# Designing a minibinder for a chlamydial secretion chaperone

The surface that concerns us today was the exposed edge of a β-strand, together with the loops on either side and the end of a nearby helix. It belonged to a type III secretion system chaperone from Chlamydiota, and our partner for it was a 92-residue minibinder. Every structure and binding outcome you will meet here was computed, not measured.

The target sequence: MNDFHRLMEDLGKLLDITLIPDKHHACVLNFEDEISVQLEADSSRHALTLATIIGEIPAGKFRELMLSMGLKYNALYPRAGTFAYRTNENQLVFFFQLPLENLQPETIEEALPPFIEKAKVWKESLSRGAIPPLEAPEAKKKPSLFDLKPGKKTEGL

The starting binder: MVFAFFKKGFIVNVLVEEDEDDPDKADVFIAVRRKNANPTDPPPAQVYEEEGAKNGEHTVTFDLGDRTVTVTVDLKDGDATVSVTIEDNDDQ

Predicted starting complex, target first:
Amino acid sequence: MNDFHRLMEDLGKLLDITLIPDKHHACVLNFEDEISVQLEADSSRHALTLATIIGEIPAGKFRELMLSMGLKYNALYPRAGTFAYRTNENQLVFFFQLPLENLQPETIEEALPPFIEKAKVWKESLSRGAIPPLEAPEAKKKPSLFDLKPGKKTEGL
Amino acid sequence: MVFAFFKKGFIVNVLVEEDEDDPDKADVFIAVRRKNANPTDPPPAQVYEEEGAKNGEHTVTFDLGDRTVTVTVDLKDGDATVSVTIEDNDDQ
């Protein structure tokens, strides 16, 4: 894991902090007391995982709708991460994985803002009992998938 | 355990190392500084260190002129919970 330790040190320099992974190869970043992101590596999987807990989902119809929306979001491409549900804790989790091979700290820094933004929207919606939107309000029909290339119709996602 | 808080223009870094022999004790390191000062010459961090901190709540206050940063570390049986509060100082 020398490469992971060095990667975290370099990321710390970009973020102007000290990032020395603990013995479990994990670090926690807290942004404005709104989102805590755990960075964790598993050398056997060759991936760095960004993860955050969105929150506990109350039982009943709201849980069905929230999980259905999570599955719909997971079908989007590209997306800022992937929703998962921890049944033992009744928690919605959001995560994003990056391959460790040749992973640059700048790639992690670029992944964090959209990951955090999506997680904040869902966390706020969950806390007030509302179903979150699939797209950020200001990013309606985010064109990166569809209006990019002349003459190409993009419905293959 | 390593924590980094990016809040109100400050960076707060908290490191908690559990004592291998006594889970009721941990070493705590806290550093506080402003974010995005001169990138080539950032301001020095204000630092707090305590070796062998016992289980319970530990509160450390940093006076940074126009702001006060309060860091609370709650140690319990090898786990840590950290919170950060930043308030404007009345003396301006």

At the outset, the binder's first strand ran alongside the target's, making backbone hydrogen bonds with target V28, N30 and E32. Binder F6 rested against target L15, I17 and F31, while binder K7 and R33 formed salt bridges with target D33 and D16, respectively. A script chose the mutations, and each candidate was built from the current lead and compared with it.

## 1. I11R

The model suggested that I11R left affinity for the target far higher than before. On the binder's second strand, isoleucine had lain against target D16 and I17. Arginine kept both contacts and added a hydrogen bond to the backbone of target L15. Its long stem and positively charged tip plausibly suited this partly greasy, partly acidic patch. This candidate became the current lead.

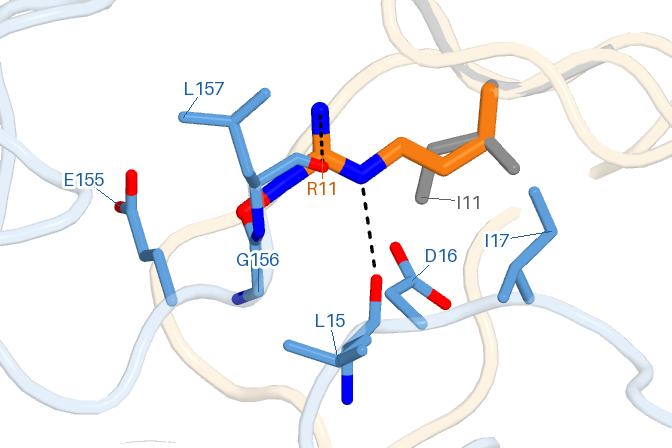
I11R near target L15, D16 and I17, with the old binder laid onto the new pose; the old side chain is gray, the new one orange and the target's residues blue. Throughout, dashed lines are the polar contacts of just the one model drawn; the text follows the consensus of the predictions, so the two can differ.

## 2. N13R

Given N13R, the model expected greatly diminished binding. The asparagine, also on the second strand, had touched target I17 and T18 and hydrogen-bonded to the T18 backbone. The variant could not be placed reliably, so we can only infer that arginine was too long for that close contact.

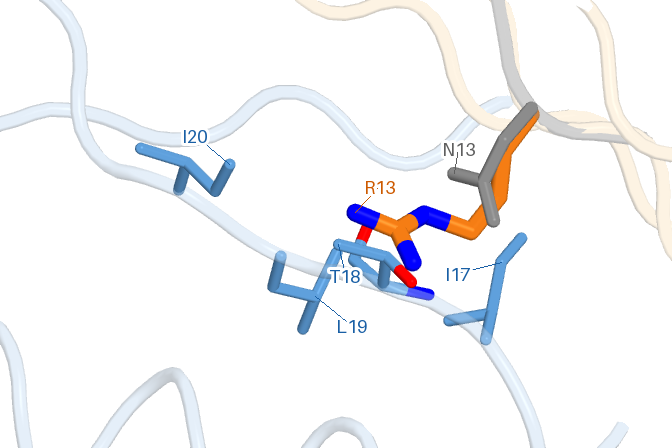
N13R near target I17, T18 and L19, with the variant laid onto the earlier pose.

## 3. K7E and A37S

With K7E and A37S, the predicted association seemed to deteriorate sharply. Binder K7 had paired with target D33, whereas A37 sat in a loop with no lasting target contact. No dependable arrangement emerged. Facing an aspartate with a glutamate was the likelier problem, although the mutations were not separated.

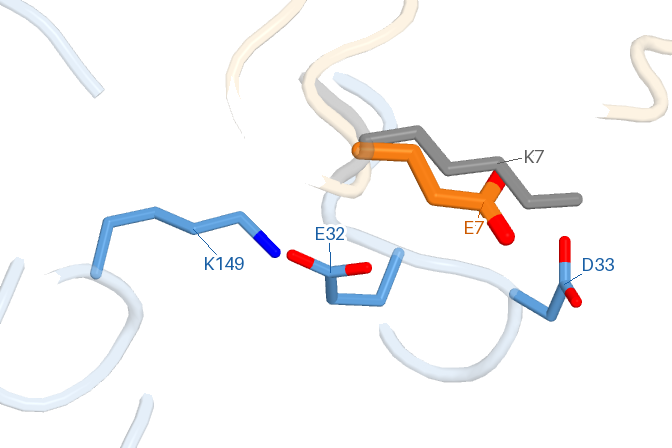
K7E near target E32 and D33, with the variant laid onto the earlier pose.

## 4. R11V

For R11V, the prediction was a large reduction in affinity, and the binder's placement became uncertain. Valine's short hydrocarbon side chain could not supply arginine's hydrogen bond to the target L15 backbone, and probably covered less of target D16 and I17. We kept the arginine.

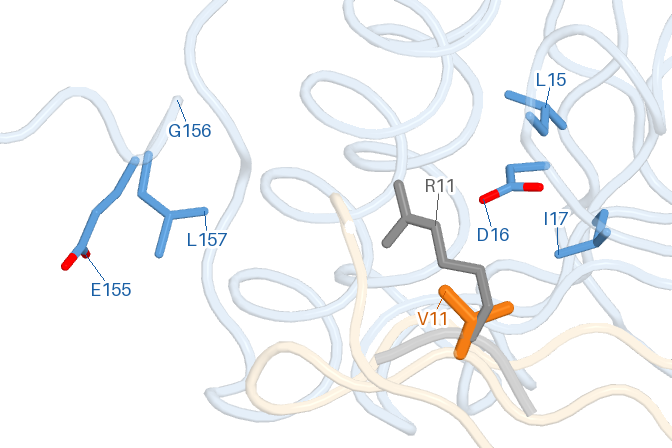
R11V beside target L15, D16 and I17.

## 5. F6R and R11F

Introduced into the binder, F6R and R11F gave a badly compromised predicted affinity. The pose shifted. The new R6 bonded to the backbone of target L15 and D16 and formed a salt bridge with D16, but lost the ring's nonpolar contacts with L15 and L29. Binder F11 touched target D16 and I17 without arginine's hydrogen bond. Exchanging the places of ring and charge apparently suited this surface poorly.

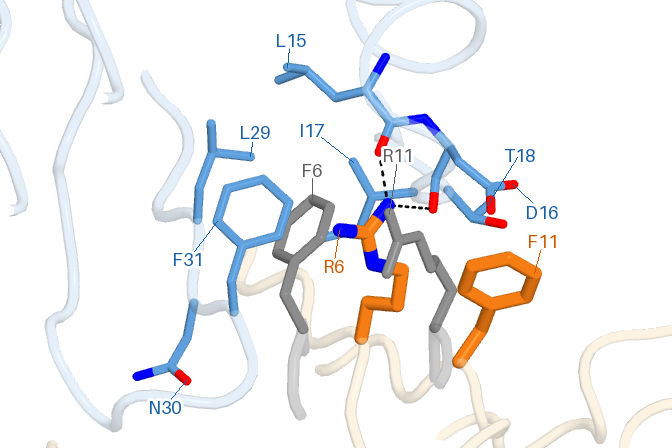
F6R and R11F among target L15, D16, I17, L29 and F31.

## 6. K7A and R11K

The model suggested that K7A with R11K left affinity much lower, and it settled on no trustworthy pose. Alanine could not form the salt bridge to target D33. Lysine preserved the charge at binder position 11, but lacked arginine's broad hydrogen-bonding tip. Either change could have been responsible.

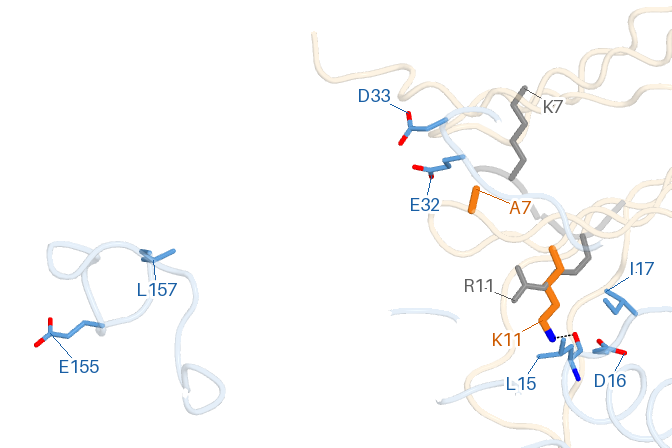
R11K and K7A with target L15, D16, I17, E32 and D33.

## 7. V2T and G52L

Given V2T and G52L, the model expected improved binding. Near the start of the first strand, valine had simply touched target I20. Threonine, similar in shape but carrying a hydroxyl, hydrogen-bonded to the I20 backbone, also met target P21, D22 and C27, and paired backbones with V28.

Binder position 52, on the fourth strand, had no sustained target contact before or after. Threonine therefore offered the more visible explanation, though it was never tested alone. Both mutations entered the current lead.

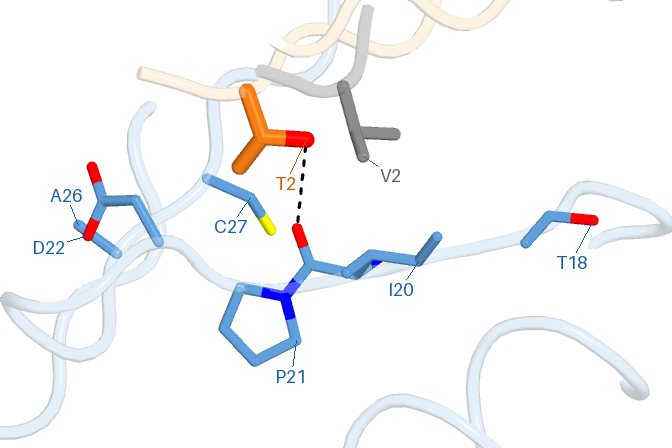
V2T beside target I20, P21, D22 and C27.

## 8. F3I

With F3I, the modelled association seemed to improve. Both side chains lay against target V28, so the contacts did not explain the gain. Isoleucine branches close to the backbone and is well suited to β-strands, which may have helped. We carried it forward.

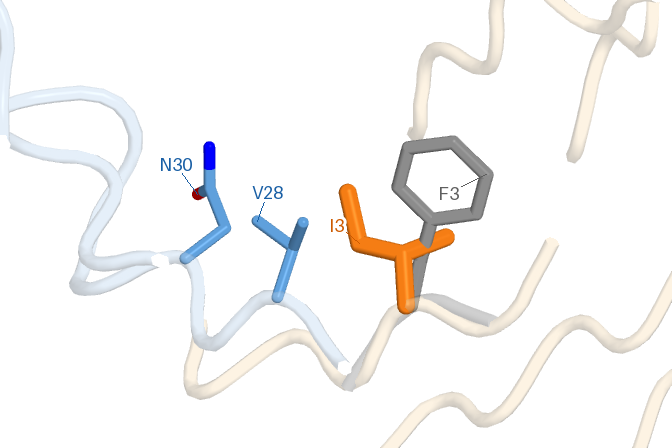
F3I next to target V28 and N30.

## 9. K35F

The computed verdict on K35F was a steep drop in affinity. This loop lysine had only grazed target D16, and phenylalanine found no regular partner. Meanwhile, binder T2 lost touch with target P21, D22 and C27 and met L19. Even a loosely placed positive charge may have helped near the acidic D16.

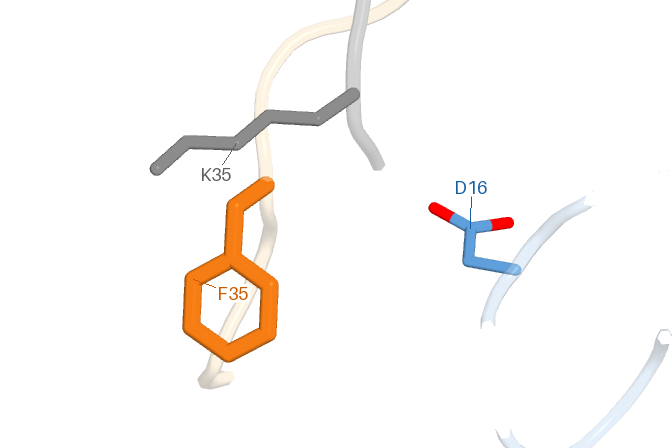
K35F shown with target D16.

## 10. F5Y and F6V

Introduced together, F5Y and F6V severely compromised the predicted affinity. Binder Y5 leaned on target N30 as phenylalanine had. V6 retained the backbone pairing and the contacts with target I17 and F31, but no longer reached L15 or L29. An underfilled hydrophobic patch was the natural suspect, although tyrosine may have contributed.

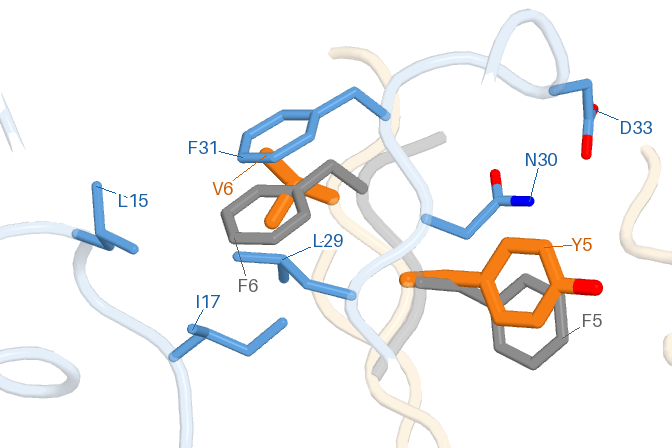
F6V and F5Y near target L15, I17, L29, N30 and F31.

## 11. K7Y

The model suggested that K7Y left affinity far below that of the current lead. Tyrosine touched target E32 and D33 and hydrogen-bonded to D33, but the salt bridge was gone. Beside these acidic residues, a positive charge appeared to be worth more than a neutral hydrogen bond, in keeping with the earlier candidates that removed this lysine.

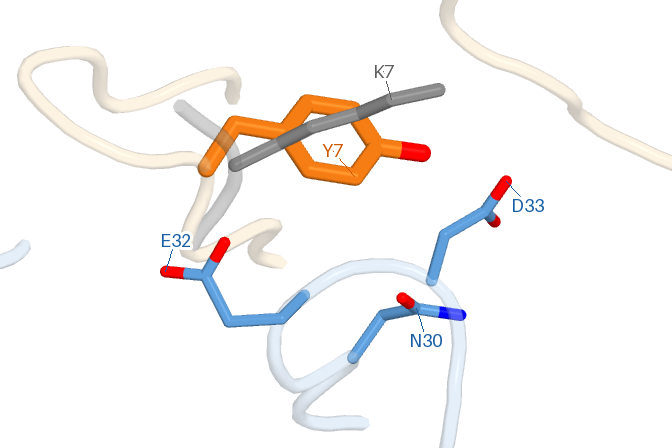
K7Y beside target E32 and D33.

## 12. F6M and E18Q

Given F6M and E18Q, the model expected diminished binding. Methionine preserved the backbone pairing and still met target I17, L29 and F31, but missed L15. On the binder's second strand, E18 had brushed target K23, and glutamine made no persistent contact. The cost could have come from the missing ring, the missing charge or both.

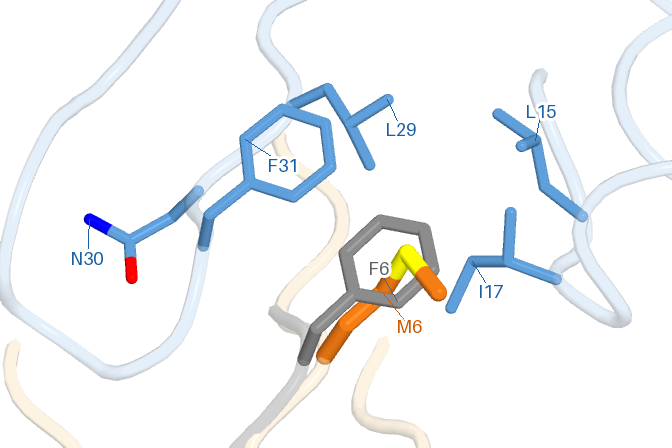
F6M among target L15, I17, L29 and F31.

## 13. M1E and K35D

With M1E and K35D, the predicted association seemed to deteriorate greatly. Binder M1 had made only glancing contact with target D22, and glutamate was similarly marginal near I20 and D22. Binder D35 lost lysine's faint contact with target D16, while T2 let go of target P21 and D22. Each mutation put negative charge near an aspartate, so repulsion was plausible at either site.

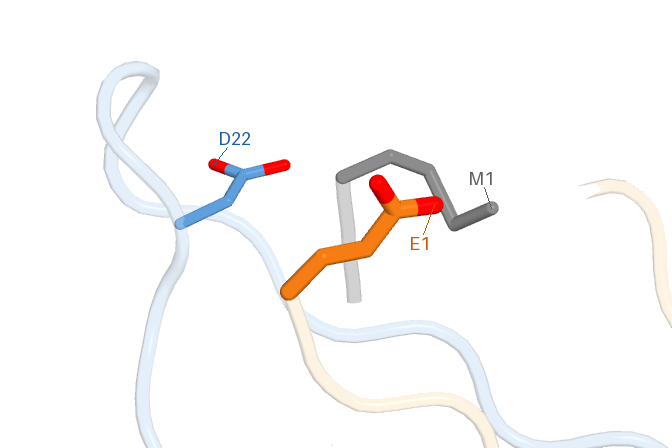
M1E shown with target D22.

## 14. T2V and A4I

For T2V with A4I, the forecast was a large loss of affinity. The binder adopted a different pose, in which V2 touched target I17 and gave up threonine's contacts around I20. Binder I4 kept alanine's contact with target I17 and added F31, but neither position paired with the V28 backbone any longer. Extra bulk at position 4 may have disturbed the strand alignment, though the missing hydroxyl could also have mattered.

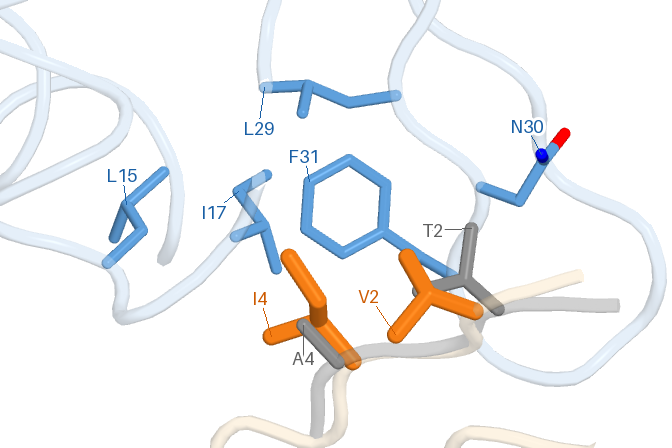
A4I and T2V with target I17, L29, N30 and F31, the old binder laid onto the new pose.

## 15. F6L

Introduced into the binder, F6L gave a compromised predicted affinity. Leucine held the backbone bonds to target N30 and E32 and the contact with F31, but lost L15, I17 and L29. Binder R11 also lost its salt bridge to target D16. Being hydrophobic was apparently not enough without the ring's breadth.

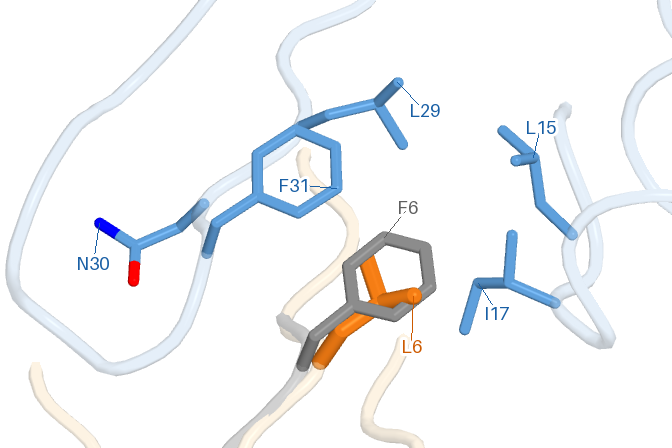
F6L among target L15, I17, L29 and F31.

## 16. F6R

The model suggested that F6R, this time alone, left affinity lower than before. Arginine kept the strand pairing, touched target F31 and hydrogen-bonded to the L15 backbone, but surrendered the nonpolar contacts with L15, I17 and L29. As with every substitute tried here, incomplete coverage of the hydrophobic patch offered a likely explanation.

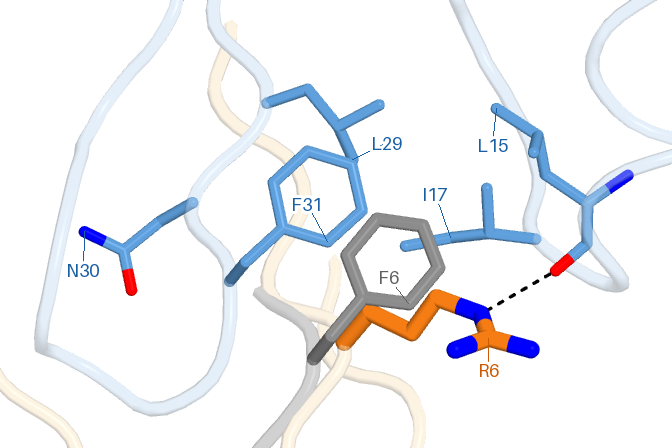
F6R among target L15, I17, L29 and F31.

## 17. K35Y

Given K35Y, the model expected much weaker binding. Tyrosine exchanged lysine's fleeting contact with target D16 for an equally faint one with target K149, and binder T2 again lost target P21, D22 and C27. All the replacements at position 35 removed a positive charge, a possible common cause, but such light local contacts hardly explained the size of the effect.

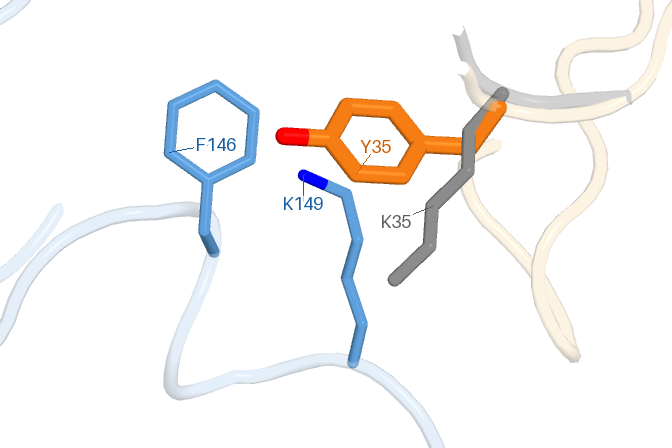
K35Y near target F146 and K149, with the old binder laid onto the new pose.

## 18. R11H

With R11H, the modelled association seemed to deteriorate. In the current lead, arginine touched target I17 and engaged D16 through both a backbone hydrogen bond and a salt bridge. Histidine, shorter and mostly neutral, kept the hydrogen bond and touched both residues, but made no salt bridge. Taken with the other variants here, this suggested that charge and arginine's hydrogen-bonding reach worked together.

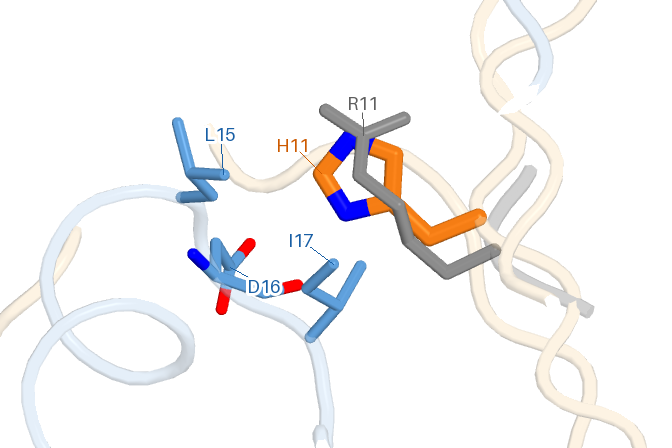
R11H beside target L15, D16 and I17.

## What the predictions favored

The best design overall was candidate 8, carrying V2T, F3I, I11R and G52L. Its interface was modelled with confidence, and its predicted binding was far better than that of the starting binder.

The final binder: MTIAFFKKGFRVNVLVEEDEDDPDKADVFIAVRRKNANPTDPPPAQVYEEELAKNGEHTVTFDLGDRTVTVTVDLKDGDATVSVTIEDNDDQ

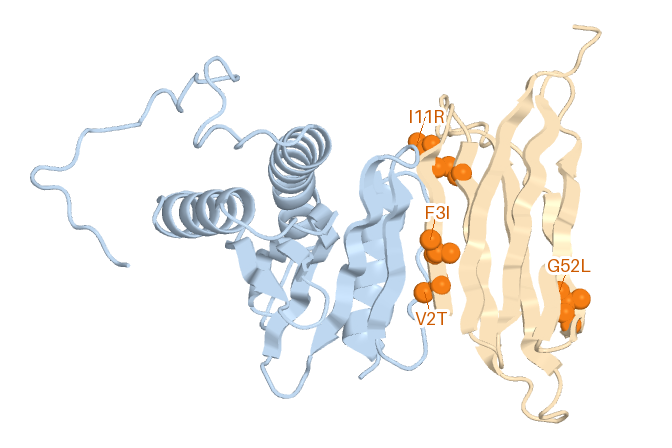
The whole final complex, with the target pale blue, the binder pale orange and the side chains that differ from the start as orange spheres.

So what did this target want? The predictions favored a binder strand paired with the backbone of target V28, N30 and E32. Along it, they favored phenylalanine at position 6 to span target L15, I17, L29 and F31, and isoleucine at position 3 against target V28. Threonine at position 2, bonding to target I20, and a small alanine at position 4 were also preferred, though the evidence came from paired mutations.

Around that core, the model favored positive charge: binder K7 facing target D33, and binder R11 and K35 near target D16. Binder R33 also bridged to D16, but was never varied. At position 13, the compact asparagine that bonded to the target T18 backbone was preferred to arginine.

The changes to avoid, by these predictions, were replacing the ring at position 6, removing the positive charges at 7, 11 or 35, and placing acidic side chains opposite the target's aspartates.